# Nanobody substitutions against the mRNA interferase YoeB

Target, YoeB from the Microgenomates group: MIAKFSPQLQKELEKIYQKEKKLSDRIEKQIELFEENSKHPSLRTHKLSGNLKDMWSISVTSSMRMIYMKLDEDNALFVKIGTHDEVYEK

Starting nanobody, numbered sequentially rather than by an antibody scheme: QVQLVESGGGLVRTGGSLRLSCAASGSILSSGRVKWYRQAPGLQREWIATIYIDGSVSYASSVEGRFTGSRENEETVYLYLNNLEPEDTAVYYCEVYIRILNRSYWGQGTQVTVSS

Folding the sequences together gives this model.
């Protein structure tokens, strides 16, 4: 699975890289695992329901998640990062 | 400025060994996957190994079993070259790719020459 980032998420990730080293390293590790095996157990990947239908979540830390949509069988577009409440609010 | 520096190249006989180093200040090498490439004169650059953030390593079939990649610390990654052959003669490069920046950083290369 190839991970792509929306323009807004890309800007947020660049800020995290500059300001929150441990978090940026964790994001990088989880994205690497996702690209190797999107169903790796440590990702805790699951499909969302309701208003987030057709979207998926992976774990970054115990409190932080990233949300993506599948563009096709091989490509995923990540659109959001945040805590549980942050990623579920639109 | 981020600068990667390869070292440890040199002249060695067939069957010999070398240890290449890839070094950078700070923690940039621990922040992304580190790849090793080589380029012989007149040939295209060839990928030879990827050292993942989790420390696992994948190898090109041309070097598997002979080369070993490892992370020493946040500032240094090694590539051990064993059972060297004349065909291994090339300039060896390291790259760190940081996925969340979509950015690569490269070194200038280190020459490895294997004599018969």
């Amino acid at each position: 699975m190839i991970a792509k980032f929306s323009p807004q998420l890309q800007k947020e990730l660049e800020k995290i890289y500059q300001k929150e080293k441990k978090l940026s390293d964790r994001i990088e590790k989880q994205i690497e695992l996702f690209e190797e095996n999107s169903k790796h157990p440590s990702l805790r990947t699951h499909k969302l329901s309701g208003n987030l239908k057709d979207m998926w979540s992976i774990s970054v830390t115990s409190s932080m998640r990233m949300i993506y949509m599948k563009l096709d069988e091989d490509n995923a577009l990540f659109v959001k990062i945040g805590t549980h409440d942050e990623v579920y609010e639109k | 400025q981020v600068q990667l520096v390869e070292s440890g190249g040199g002249l060695v006989r067939t069957g010999g060994s070398l240890r290449l180093s890839c070094a950078a200040s700070g923690s940039i090498l621990s922040s992304g996957r580190v790849k090793w490439y080589r380029q012989a004169p007149g040939l295209q650059r060839e990928w030879i190994a990827t050292i993942y953030i989790d420390g696992s390593v994948s190898y090109a079939s041309s070097v598997e079993g002979r080369f070993t990649g490892s992370r020493e610390n946040e500032e240094t990654v090694y590539l051990y070259l064993n059972n060297l052959e004349p065909e291994d003669t090339a300039v060896y490069y390291c790259e760190v790719y940081i996925r969340i920046l979509n950015r690569s950083y490269w070194g200038q290369g280190t020459q490895v020459t294997v004599s018969s």

All structures and binding outcomes here were computational predictions, and none was measured.

## The CDR3 loop

The first step, L101D, gave a predicted loss against the starting design. The leucine had rested against the target's E14 and Y17, and the variant could not be placed reliably. Aspartate probably removed useful nonpolar surface while bringing a negative charge close to E14.

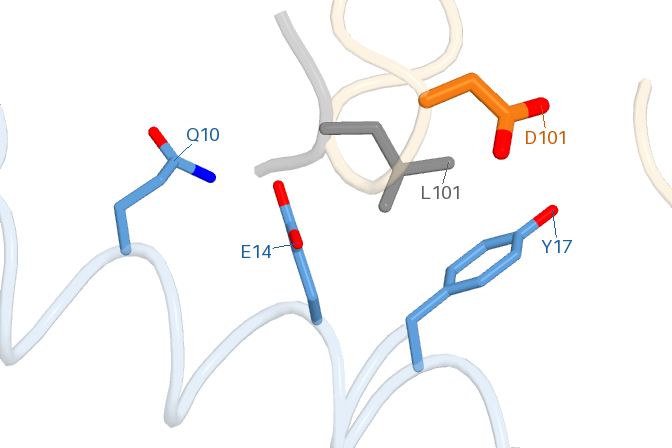
L101D laid onto the earlier pose beside target Q10, E14 and Y17, with the old side chain gray, the new one orange and target residues blue. Dashes in these pictures mark polar contacts in a single prediction; some don't hold up in repeat predictions, and the text doesn't count them.

I100F was also a predicted loss. The isoleucine had nestled among target L13, Y17, S24, I27 and E28, with backbone hydrogen bonds to Q10 and E28. No trustworthy pose emerged with phenylalanine, suggesting that its ring was too bulky for this site.

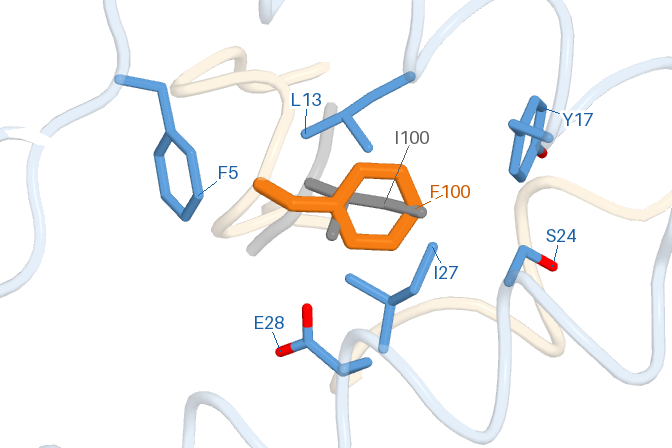
I100F with target F5, L13, Y17, S24, I27 and E28.

R99H brought a predicted gain and became the running best. The arginine had formed a salt bridge with target E35, hydrogen-bonded to the backbone of A3 and leaned on F5. Histidine gave up the salt bridge and the A3 bond but kept the F5 contact and a backbone hydrogen bond to E28. It also packed against E28, I31 and E35 and hydrogen-bonded to both glutamates.

A compact, polar ring seemed to suit this partly greasy, partly acidic patch. Shifts elsewhere may have contributed too: the binder's D54 no longer sat near the like charges of target E32 and E36.

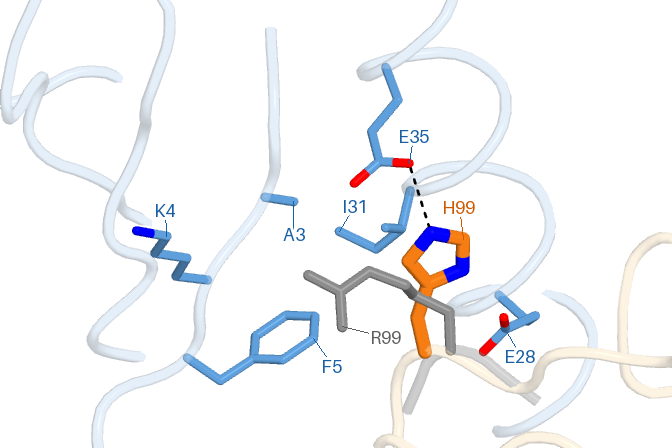
R99H with target A3, K4, F5, E28, I31 and E35.

## CDR1, CDR2 and the edges of CDR3

G32H in CDR1 left predicted binding about level, so it was not kept. Glycine had only grazed target E28 and E32, whereas histidine packed against both and hydrogen-bonded to E28. The binder's I53 and H99 lost their own packing on E28, so the new contacts may simply have displaced old ones.

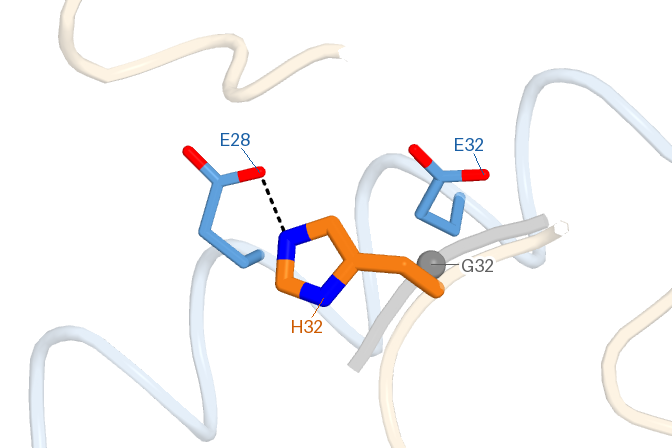
G32H with target E28 and E32, the old binder laid onto the new pose.

Y52F in CDR2 made no clear difference to the prediction and was set aside. The tyrosine had lain against target E36, and phenylalanine lay against E32 instead. The hydroxyl appeared dispensable.

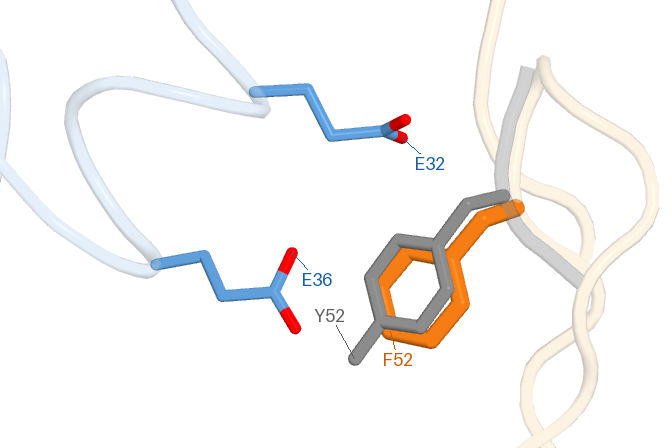
Y52F with target E32 and E36.

With S30I, there was neither a predicted gain nor a loss. This CDR1 serine had been at the fringe of target K21 and D25, and isoleucine found no lasting contact. Several contacts shifted elsewhere, but the running best stood.

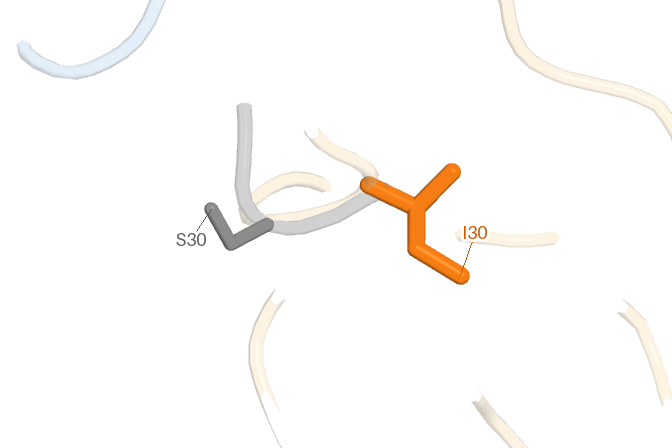
S30I, the old binder laid onto the new pose, with no target residue near enough to draw.

I98K in CDR3 was predicted to bind about as well as the running best and was not adopted. It traded isoleucine's contact with target Y17 for packing against E28. The lysine formed no salt bridge there, which may be why its charge added nothing evident.

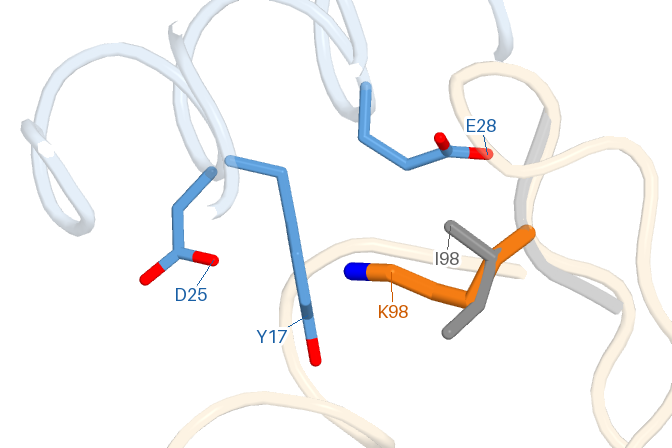
I98K with target Y17, D25 and E28.

S27G in CDR1 left the prediction essentially unchanged and was also dropped. Serine had rested on target K21, which glycine scarcely reached, so that contact probably contributed little.

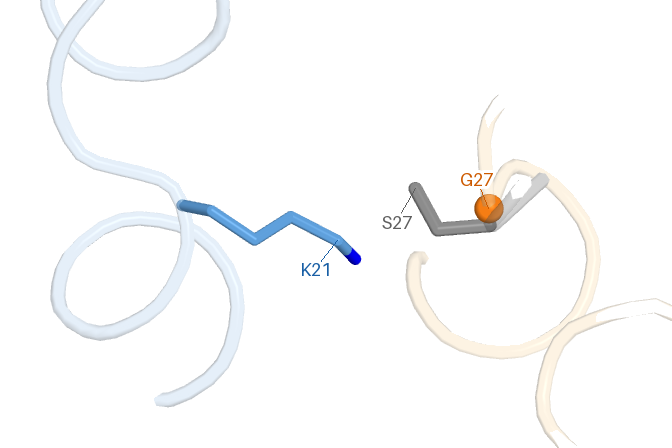
S27G with target K21.

I53V in CDR2 was neutral in the prediction, and isoleucine stayed. It had spanned target E28, K29 and E32, while the shorter valine held only E32, through packing and a backbone hydrogen bond. The extra reach seemed unnecessary.

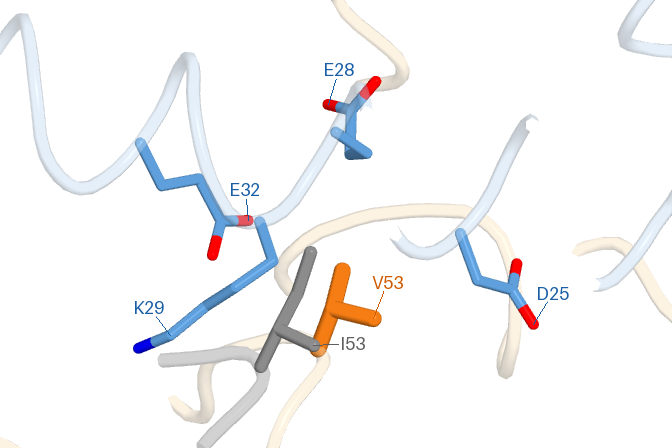
I53V with target D25, E28, K29 and E32.

## The CDR3 tip and the helical pocket

I100F, tried again with H99 in place, produced a predicted loss. Isoleucine had still occupied the pocket of target L13, Y17, S24 and I27, with its backbone bonded to Q10 and E28. The variant again lacked a dependable pose, so changing the neighboring residue had apparently made no room for a ring.

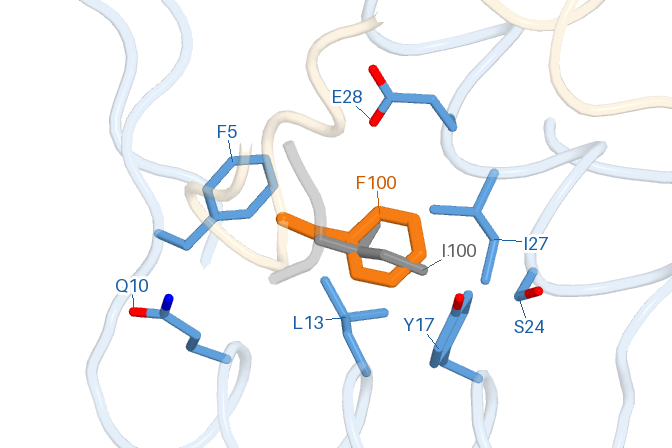
I100F with target F5, Q10, L13, Y17, S24, I27 and E28.

I100W led to a large predicted loss. Tryptophan replaced the same well-seated isoleucine, and this complex could not be modelled with confidence either. The bigger ring fared worse than phenylalanine, as expected if space between the helical residues was limited.

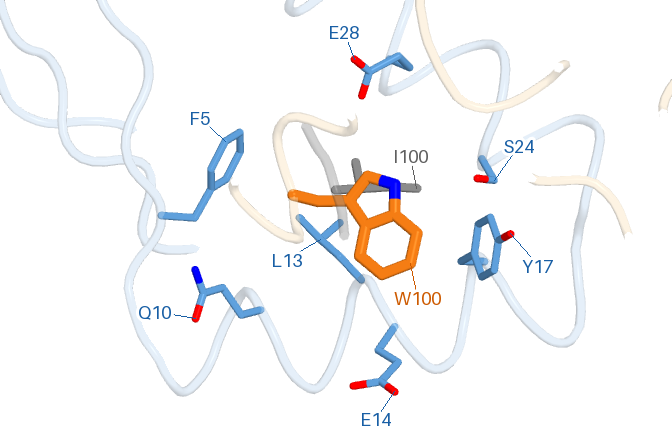
I100W with target F5, Q10, L13, E14, Y17, S24 and E28.

N102G had no appreciable predicted effect and was not retained. Asparagine and glycine both merely brushed target Q10, so there was little interaction to lose.

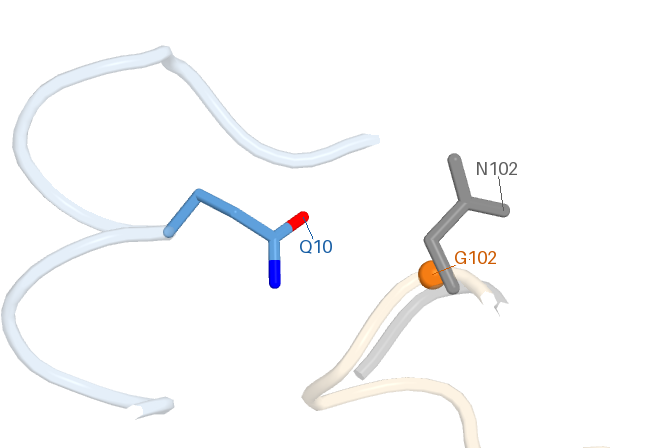
N102G with target Q10.

## CDR1 and CDR2 along the charged surface

S31E in CDR1 came out about even in the prediction and was not carried forward. Serine had sat loosely near target Y17, K21, D25 and E28. Glutamate formed a salt bridge with K21 and both packed against and hydrogen-bonded to Y17, while the binder's I98 lost its Y17 contact. That loss, or the cost of stripping water from a charged group, may have offset the new bonds.

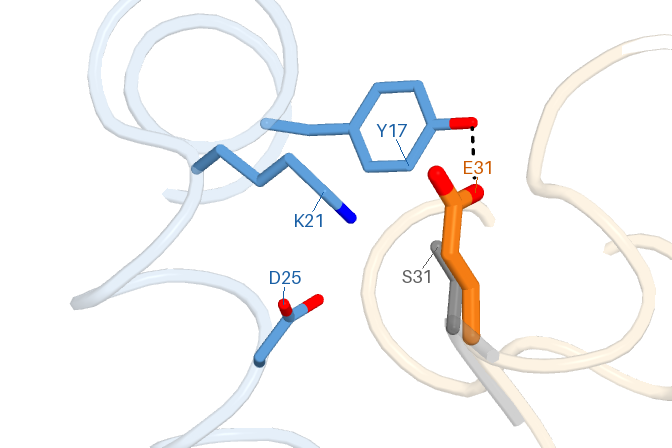
S31E with target Y17, K21 and D25.

For I53R, predicted binding again held steady, and the running best stayed. Arginine kept isoleucine's contact with target E32, left E28 and K29, and made a salt bridge with D25. Elsewhere the binder's R103 paired with target E14, but H99 came away from F5 and R33 lost its backbone bond to E32. These changes may have cancelled out.

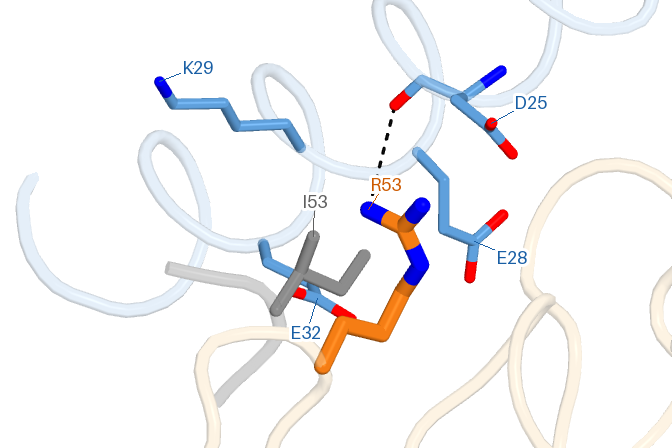
I53R with target D25, E28, K29 and E32.

R33H in CDR1 resulted in a predicted loss. The arginine had made a salt bridge with target E35 and a backbone hydrogen bond to E32, and it also packed against E32. Histidine kept only the packing, and the binder's H99 stopped packing on E35 as well. Shorter and mostly uncharged, histidine was probably a poor partner for E35 from this position.

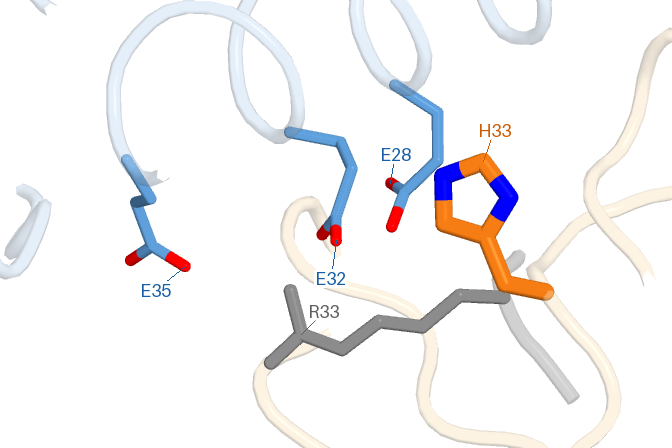
R33H with target E28, E32 and E35.

A predicted gain came from S56R in CDR2, which joined H99 in the running best. Serine had made no consistent contact, but arginine reached target E36 and formed a salt bridge. The only contact lost was the packing of the binder's R33 against target E32. The long, positive side chain probably helped by extending the interface to a glutamate that had lacked a charged partner.

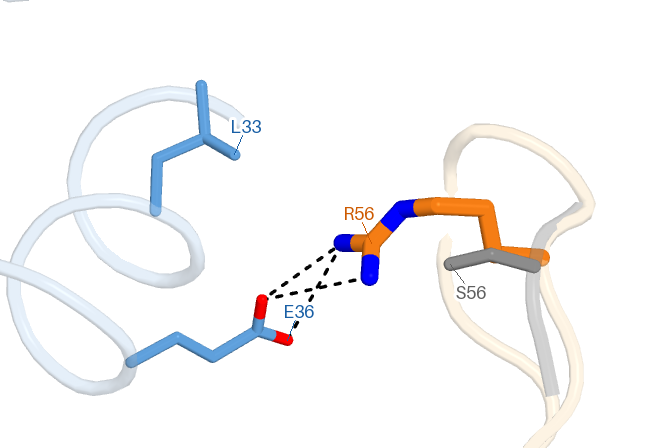
S56R with target L33 and E36.

## CDR3 around target Q10

N102S yielded no real predicted change and was left out. Serine hydrogen-bonded to target Q10, which asparagine had hardly touched. The contacts did not explain why this new bond brought no benefit.

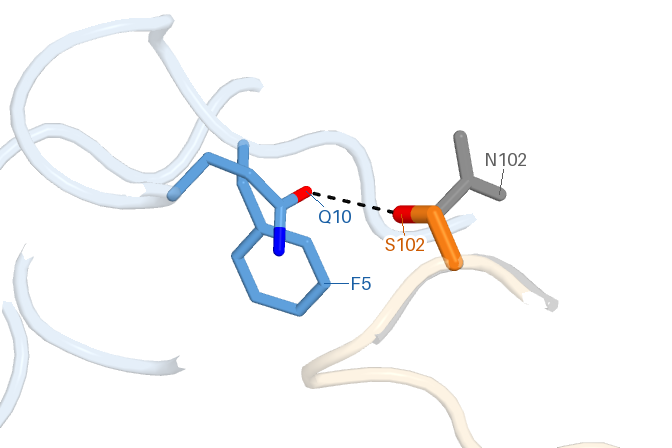
N102S with target F5 and Q10.

I100V gave a predicted gain and became the running best. Valine preserved the backbone hydrogen bonds to target Q10 and E28 and the packing against L13, Y17 and I27. It gave up S24, and the binder's I98 left Y17. Fewer contacts did not in themselves explain a gain, but together with the phenylalanine and tryptophan results they suggested a tight pocket that held a smaller branched residue more comfortably.

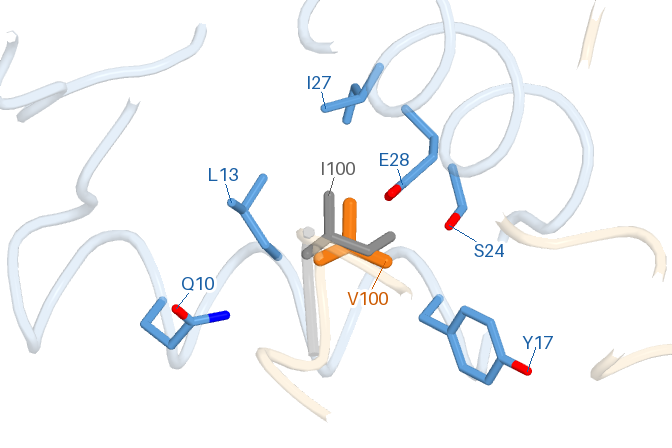
I100V with target Q10, L13, Y17, S24, I27 and E28.

## The interface as a whole

The best design carried S56R, R99H and I100V. It showed a large predicted gain over the start, with moderate confidence in the modelled interface.

Its sequence was: QVQLVESGGGLVRTGGSLRLSCAASGSILSSGRVKWYRQAPGLQREWIATIYIDGRVSYASSVEGRFTGSRENEETVYLYLNNLEPEDTAVYYCEVYIHVLNRSYWGQGTQVTVSS

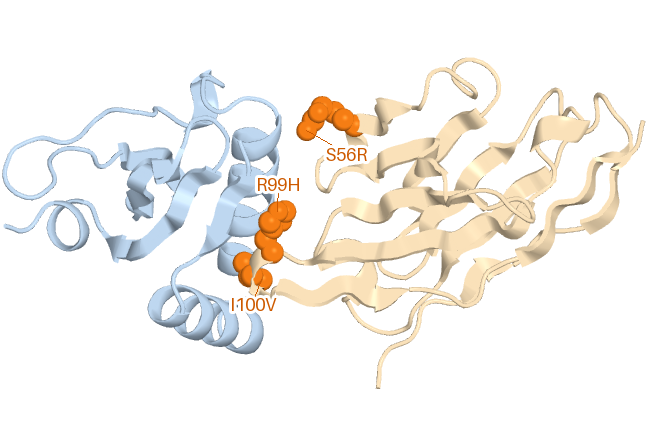
The whole final complex, with the target pale blue, the binder pale orange and the side chains that differ from the start as orange spheres.

The predictions favored an interface centered on binder positions 99 to 101. Histidine suited position 99, where it could pack on target F5 and I31 and hydrogen-bond to E28 and E35. Position 100 did best with a small, branched, nonpolar side chain against target L13, Y17 and I27, its backbone bonded to Q10 and E28. Leucine served at 101, against target E14 and Y17.

Beside this core, the predictions favored arginine at binder positions 33 and 56, paired with target E35 and E36. Binder positions 27, 30, 31, 32, 52, 53, 98 and 102 tolerated the substitutions tried, but extra hydrogen bonds or salt bridges there brought no clear predicted gain. The changes to avoid were aromatic bulk at 100, aspartate at 101 and histidine in place of the arginine at 33.